# Point mutations in a helical minibinder against a Streptomyces ATPase domain

A tryptophan, the only one in the target sequence, marked the site examined here, a surface of β-strands and neighbouring loops. The target was a histidine kinase/HSP90-like ATPase domain-containing protein from Streptomyces, and the binder was a 65-residue minibinder that met it with two helices. All structures and binding outcomes were computed predictions, and none was measured experimentally.

Target sequence: MGVGSERDGDAEGRVLARTSHALHGSAGCIAEARRLAAAFLDAARRTYDVMVSAQVKDLTLLIVSELVTNAYKYAPGPMLMNLCITRHMVEISVWDSDSTLPTTHRADPGRVGQHGLEIVTRIARSFGVQRELVGKRITASLPLNGIPAQRLCP

Starting binder sequence: SEEIKREIRYLKNRLEEVKFSISDLENDPDPKSKEVNRQVIKKLKKEKKKIKERIAELEEELAAQ

Computed backbone of the complex, before any changes:
């Protein structure tokens, strides 16, 4: 686990901890990603005495599940999950090897993955998709103090 | 132009993030992750190289102005 750069101290604060995990695009990768994210949050809470509420932990794991599911289903192959935490925010990103941007489609409710990204955009403070020179990276962030109730309501 | 400078700044930041991820995976002691880490590191090194090349291109364009 590495320490972020001091030059990244912006409005959300200095990076306290950062970790990277490579994941296979196999059937167990979502569960593994959730376990790794939970371990990261628990370790950061202990090491840096940051407040990570049960709500924030649950929402972080939900975001991890949705981003990894999207990569597993639509960009099969190895992926990289990055996690970053400050005193005020947690950031999750998933990078895959397929630079095709996600399409928004009001299609059959049974189509998984695209609904998951809708959920992430609703609960995350920020959400972005970035085409990289190789592949694409989807990034979401959450404040550690929780999400206003209005973002949780339809 | 200011657009070129902004792109260079973005790419330099991405380069540092990619370097950090490579280092983190290289230092991962878990033997169960060894093969997947190798595959992802290989992809990250390709991204690192392309980022460096793109930065050099943009810096030459900026200097030619």
């Amino acid at each position: 686990m590495g320490v972020g750069s001091e030059r990244d101290g912006d409005a959300e604060g200095r990076v306290l901890a950062r970790t990277s995990h490579a994941l296979h695009g196999s059937a167990g990768c979502i569960a593994e990603a959730r376990r790794l994210a939970a371990a990261f949050l628990d370790a950061a809470r202990r090491t840096y005495d940051v407040m990570v509420s049960a709500q924030v932990k649950d929402l972080t794991l939900l975001i991890v599940s949705e981003l990894v599911t999207n990569a597993y289903k639509y960009a099969p192959g190895p992926m990289l999950m990055n996690l970053c935490i400050t005193r005020h925010m947690v950031e999750i990103s998933v990078w895959d090897s397929d630079s095709t941007l996600p399409t928004t489609h009001r299609a059959d409710p049974g189509r998984v993955g695209q609904h998951g990204l809708e959920i992430v955009t609703r609960i995350a403070r920020s959400f972005g998709v970035q085409r990289e020179l190789v592949g694409k990276r989807i990034t979401a962030s959450l404040p550690l103090n929780g999400i206003p109730a209005q973002r949780l309501c339809p | 132009s200011e657009e070129i400078k902004r792109e260079i700044r973005y790419l330099k930041n991405r380069l540092e993030e990619v370097k950090f991820s490579i280092s983190d995976l290289e230092n991962d002691p878990d033997p169960k992750s060894k093969e997947v880490n190798r595959q992802v590191i290989k992809k990250l090194k390709k991204e690192k190289k392309k980022i460096k090349e793109r930065i050099a291109e943009l810096e030459e364009e900026l200097a030619a102005q």

In the starting model, helix 1 of the binder ran from target Glu132 and Arg137 to the strand carrying target Arg18 to Leu23. Helix 2 ran back from that strand, across target Leu80 and Trp95, to the loop bearing target Leu133 and Val134. Each variant carried one mutation made in the template, meaning the best binder up to that point.

## 1. Asn37Ile

The binder bearing Asn37Ile was predicted to stick to the target about as well as the template, and the mutation was not kept. Asn37, in helix 2, only grazed target Ala22, and isoleucine did the same. A more hydrophobic side chain apparently gained little where it had so little surface to bury.

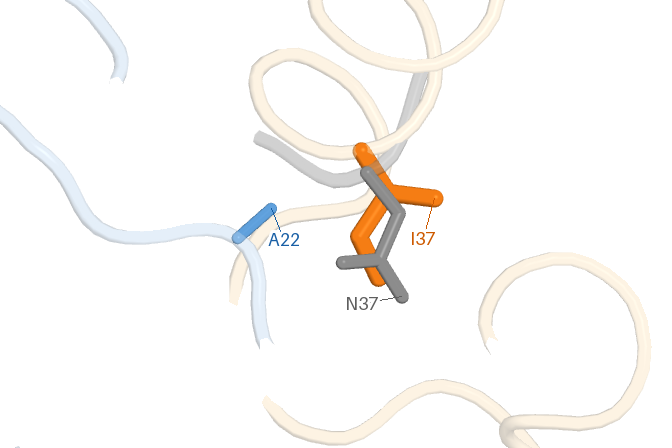
Asn37Ile beside target Ala22, with the old side chain in gray, the new one in orange and the target residue in blue. Each close-up shows one of several predicted models, with close polar atoms joined by dashes; the description keeps to bonds found in a majority of the models.

## 2. Lys34Ala

The predicted consequence of Lys34Ala was strengthened binding, and this variant became the template. Neither side chain at this helix 2 position made a lasting contact with the target. Elsewhere, binder Phe20 gained contact with target Thr19, while binder Glu47 and Lys50 lost their packing against target Val134. These shifts did not explain the gain, although alanine's preference for helices may have contributed.

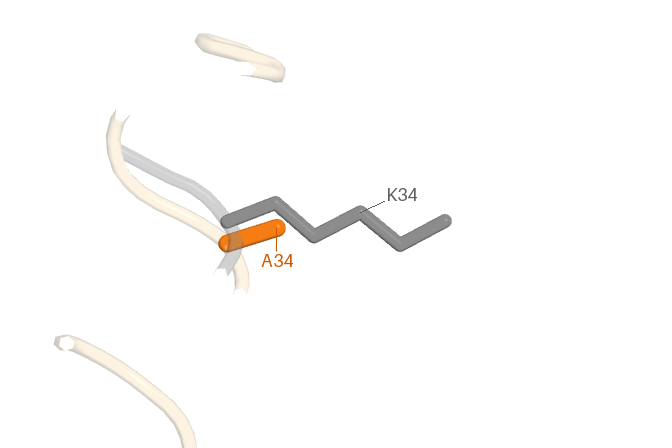
Lys34Ala, with no target residue near enough to be drawn.

## 3. Asn37Tyr

With Asn37Tyr, the target was expected to be held far more weakly, so the template stood. Tyrosine rested against target Ala22, which asparagine had only brushed, but binder Lys43 lost its hydrogen bond to target Ser97. Since isoleucine had been tolerated here, the larger ring may have shifted the seating of helix 2.

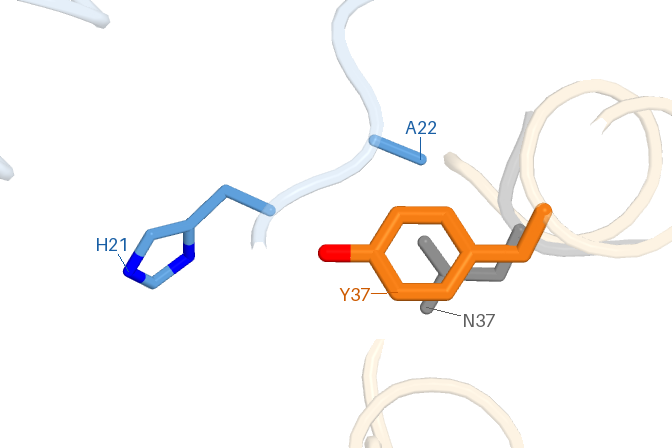
Asn37Tyr with target His21 and Ala22.

## 4. Lys43Arg

Modelling of Lys43Arg against the target placed it level with the template, and lysine was retained. Both helix 2 side chains lay against target Trp95 and hydrogen-bonded to the backbone of target Pro78. At target Ser97, a hydrogen bond gave way to simple packing. One long, positively charged residue seemed to stand in for the other.

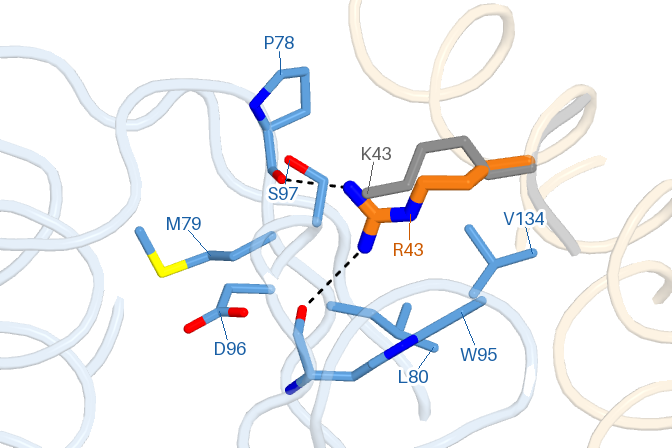
Lys43Arg among target residues including Pro78, Trp95 and Ser97.

## 5. Arg14Glu

Once Arg14Glu was introduced, the computed interaction weakened greatly, and the variant was discarded. Arg14, in helix 1, had formed a salt bridge with target Glu132 while lying against the like-charged target Arg137. Glutamate paired with Arg137 instead, and binder Tyr10 lost its hydrogen bond to that arginine. The two salt bridges were evidently not interchangeable, perhaps because the new carboxylate competed with Tyr10 and left target Glu132 without its positive partner.

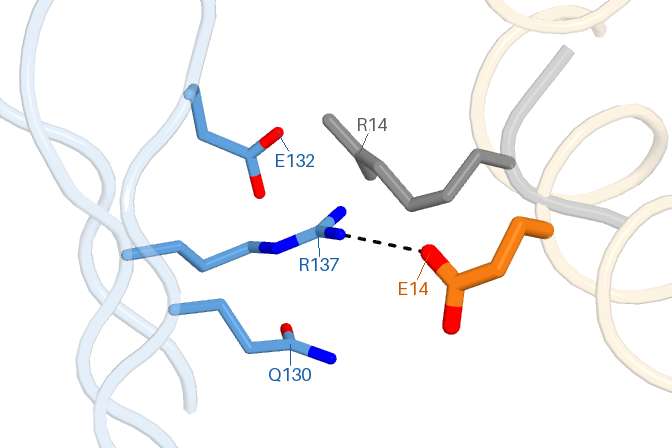
Arg14Glu with target Gln130, Glu132 and Arg137.

## 6. Gln39Phe

After Gln39Phe, the binder was predicted to grip the target more loosely than the template did, and glutamine stayed. Both residues leaned on target Pro78 from helix 2, so the ring found no new partner. Binder Val36 gained contact with that proline, but the hydrogen bond from binder Lys43 to target Ser97 disappeared. The bulkier residue may have disturbed the fit one turn along the helix.

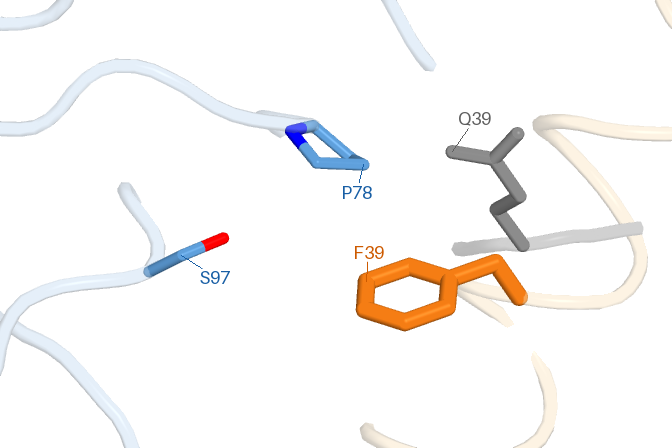
Gln39Phe with target Pro78 and Ser97.

## 7. Leu25Gly

The binder bearing Leu25Gly adhered far worse than the template in the prediction and was not carried forward. Leu25, in helix 1, had covered target His21, Ala22 and Leu80, whereas glycine held none of them. Binder Asp24 also lost its hydrogen bond to the backbone of target Ser20. Removing the side chain probably uncovered a largely nonpolar patch, and glycine may also have loosened the helix.

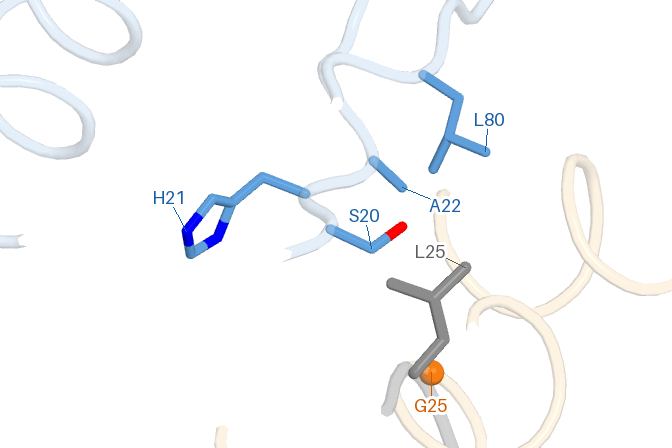
Leu25Gly with target Ser20, His21, Ala22 and Leu80.

## 8. Val36Met

The computed consequence of Val36Met was severely weakened binding, and the template was unchanged. Val36, in helix 2, had nestled against target Ala22, Leu23 and His24. Methionine kept these partners and reached target Pro78, but binder Leu25, Gln39 and Val40 lost contact with target His21, Pro78 and Ala22, respectively. The longer side chain appeared to act as a wedge, extending its own reach at its neighbours' expense.

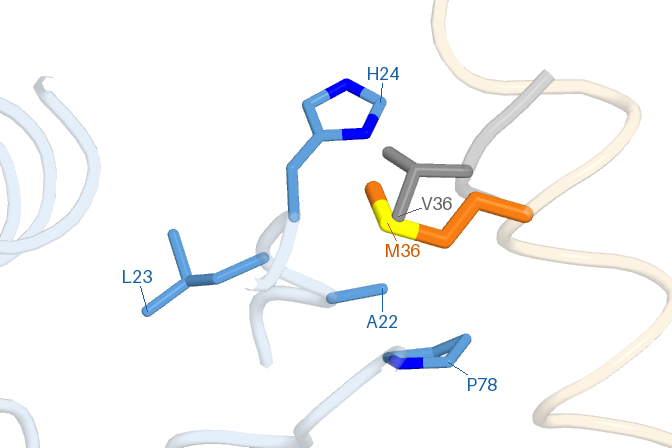
Val36Met with target Ala22, Leu23, His24 and Pro78.

## 9. Ser33Lys

With Ser33Lys, the target was expected to be held more tightly, and the mutation joined Lys34Ala in the template. Ser33, in helix 2, had made no persistent contact. Lysine formed a salt bridge with target Glu32 and a hydrogen bond to the backbone of target Ala22. Its length and charge plausibly gave access to polar groups beyond serine's reach. Farther away, binder Tyr10 gained a hydrogen bond to target Glu132, and binder Glu47 and Lys50 again settled against target Val134.

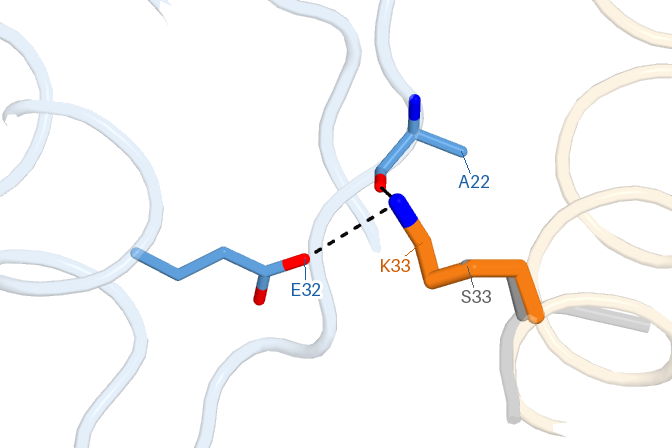
Ser33Lys with target Ala22 and Glu32.

## 10. Lys32Ala

Modelling placed Lys32Ala about level with the template, and it was not adopted. Binder Lys32, in helix 2, made only glancing contact with target His24, as did alanine. Binder Tyr10 lost contact with target Gln130 and its hydrogen bond to target Glu132, and binder Val36 drew away from target Leu23, without evident net cost in this template.

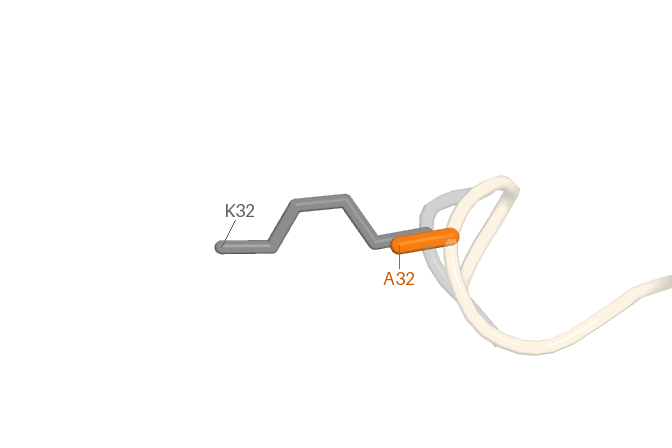
Lys32Ala, with no target residue within drawing range.

## 11. Glu16Tyr

Once Glu16Tyr was introduced, the predicted interaction persisted at about the same strength, and glutamate was retained. Glu16, in helix 1, had no regular partner on the target, and tyrosine merely skimmed target Arg18. Binder Tyr10 again let go of target Gln130 and Glu132. The new ring seemed too peripheral to add useful packing.

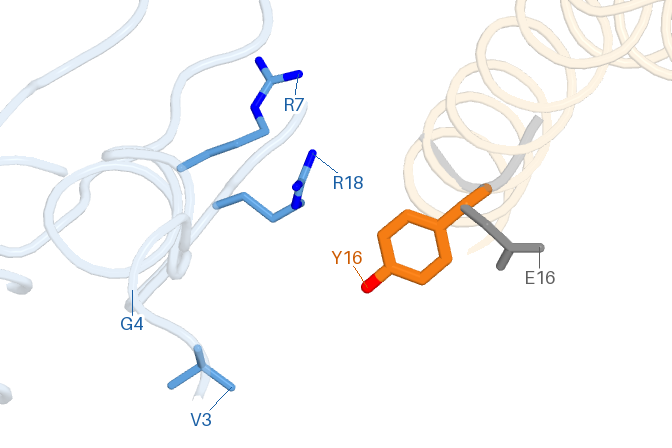
Glu16Tyr with target Val3, Gly4, Arg7 and Arg18.

## 12. Phe20Tyr

After Phe20Tyr, the modelled binder gripped the target about as tightly as the template did, so the template remained. Phe20, in helix 1, had lain against target Arg18 and Thr19, while tyrosine kept only Arg18. The shared aromatic ring probably supplied what mattered, and the added hydroxyl found no hydrogen-bonding partner on the target.

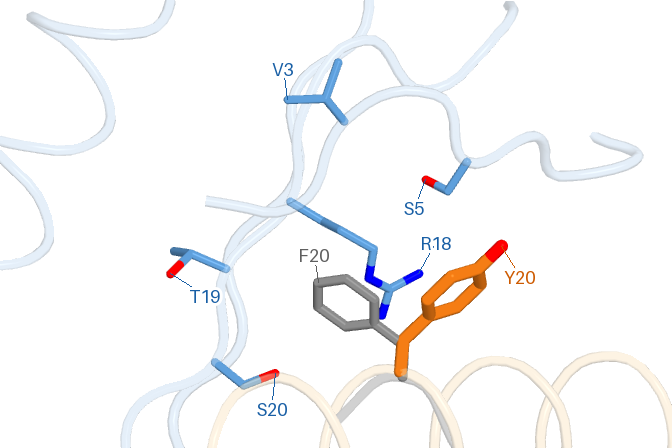
Phe20Tyr with target residues including Arg18, Thr19 and Ser20.

## 13. Lys19Ile

The binder bearing Lys19Ile was predicted to stick about as well as the template and was set aside. Neither residue at this helix 1 position engaged the target consistently, and no contacts changed elsewhere. Exchanging charge for hydrophobicity outside the interface appeared to matter little here.

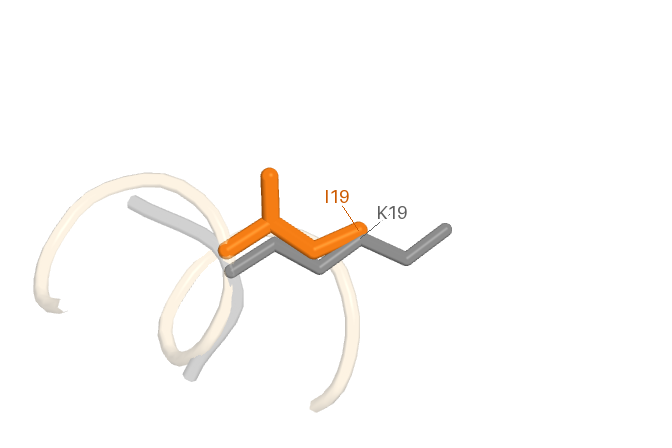
Lys19Ile, with no target residue close enough to appear.

## 14. Lys43Gln

Lys43Gln resulted in stronger predicted binding and was added to the template. Glutamine lay against target Trp95 and Ser97, just as lysine had in the preceding template. Nearby, binder Glu47 lost its packing against target Trp95 and Leu133 and its hydrogen bond to the backbone of target Val134, so the contacts did not account for the gain. Given that arginine had made no difference, a shorter, uncharged side chain may have been easier to bury partly beside the tryptophan.

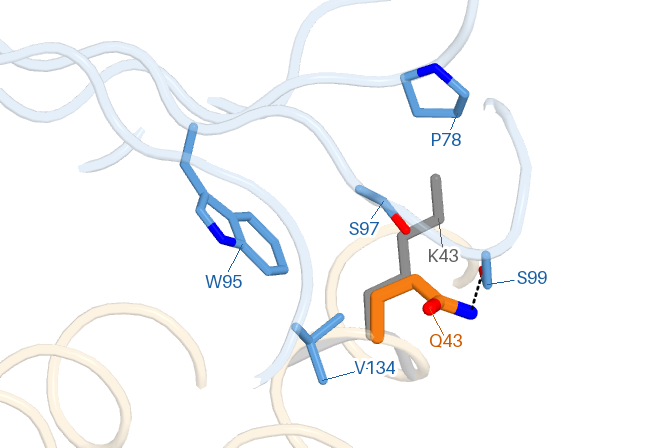
Lys43Gln with target Pro78, Trp95, Ser97, Ser99 and Val134.

## 15. Lys32Ala

With Lys32Ala made in the template that now carried Gln43, the target was expected to be held more weakly, and lysine stayed. Alanine this time lost the faint contact with target His24. Binder Tyr10 lost its hydrogen bond to target Glu132, and binder Arg14 and Lys46 no longer packed against target Glu132 and Val134, respectively, although binder Glu47 gained hydrogen bonds to the target backbone. The contrast with variant 10 suggested that a mutation's effect could depend on the rest of the sequence.

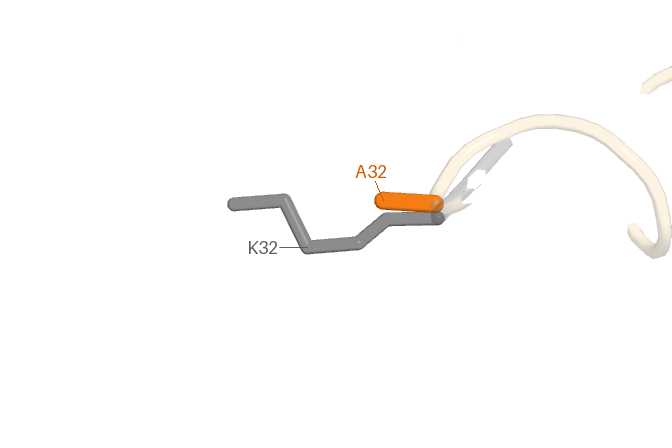
Lys32Ala, with no target residue lying near enough to be shown.

## 16. Gln65Leu

The prediction for Gln65Leu placed it level with the template, which was kept. This residue ended the binder chain in a loop, and neither glutamine nor leucine made a stable contact. The added hydrophobic group presumably had no target surface to cover.

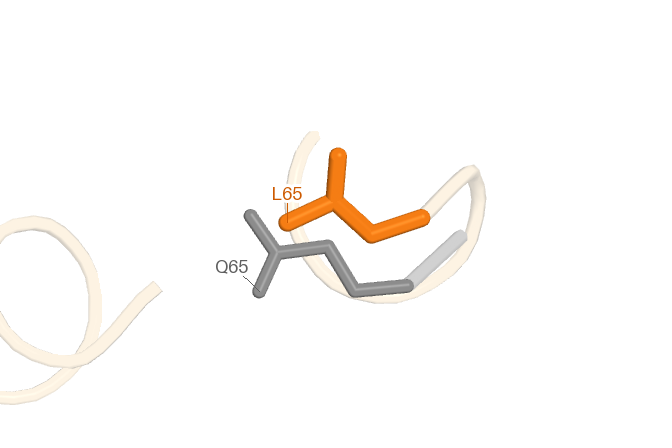
Gln65Leu, with no target residue close enough for inclusion.

## 17. Lys32His

Once Lys32His was introduced, the computed interaction weakened, and the mutation was rejected. Histidine did not preserve lysine's light touch on target His24, and binder Tyr10, Arg14 and Lys46 lost the same contacts as in variant 15. The parallel suggested that lysine's length or charge helped to seat this particular template, although it had been dispensable in an earlier one and its slight direct contact explained little.

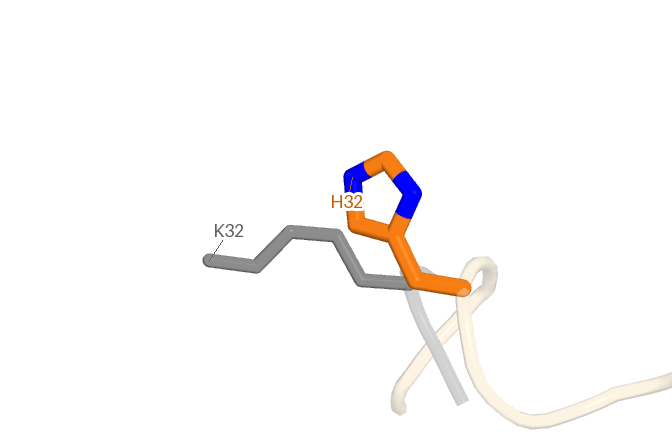
Lys32His, with no target residue near enough to be displayed.

## The final design and the preferences of the target

The best design was variant 14, which carried Ser33Lys + Lys34Ala + Lys43Gln. It was predicted to bind far better than the starting design, and its interface was modelled with confidence.

Final binder sequence: SEEIKREIRYLKNRLEEVKFSISDLENDPDPKKAEVNRQVIKQLKKEKKKIKERIAELEEELAAQ

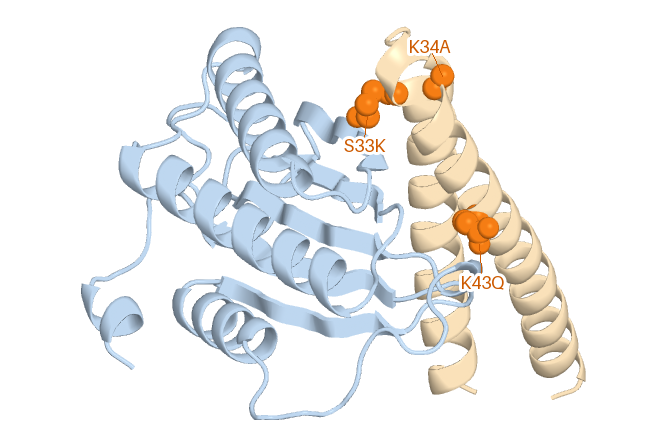
The whole final complex, with the target in pale blue, the binder in pale orange and the side chains of Ser33Lys + Lys34Ala + Lys43Gln as orange spheres.

The predictions favored a closely fitted nonpolar core, with binder Leu25, Val36, Val40 and Leu44 covering the target surface around Ala22 and Leu80. Of these, only Leu25 and Val36 were varied, and the results pointed to a substantial hydrophobic side chain at position 25 and a compact one at 36. Beside target Trp95, neutral glutamine at binder position 43 was preferred to a positive charge, while either phenylalanine or tyrosine served at position 20, against target Arg18.

At the two ends of the interface, the predictions favored long, positive side chains facing target carboxylates: binder Arg14 with target Glu132, and binder Lys33 with target Glu32. Binder Tyr10, Ser21 and Asp24 supplied further hydrogen bonds but were not varied. Binder Ala34 and, in the final sequence, Lys32 were also favored despite little or no direct contact.

The changes to avoid, according to the predictions, were charge reversal at binder position 14, removal of the side chain at 25, a longer side chain at 36, and aromatic rings at 37 or 39. Hydrophobic or aromatic residues at the outlying positions 16, 19 and 65 brought no predicted benefit.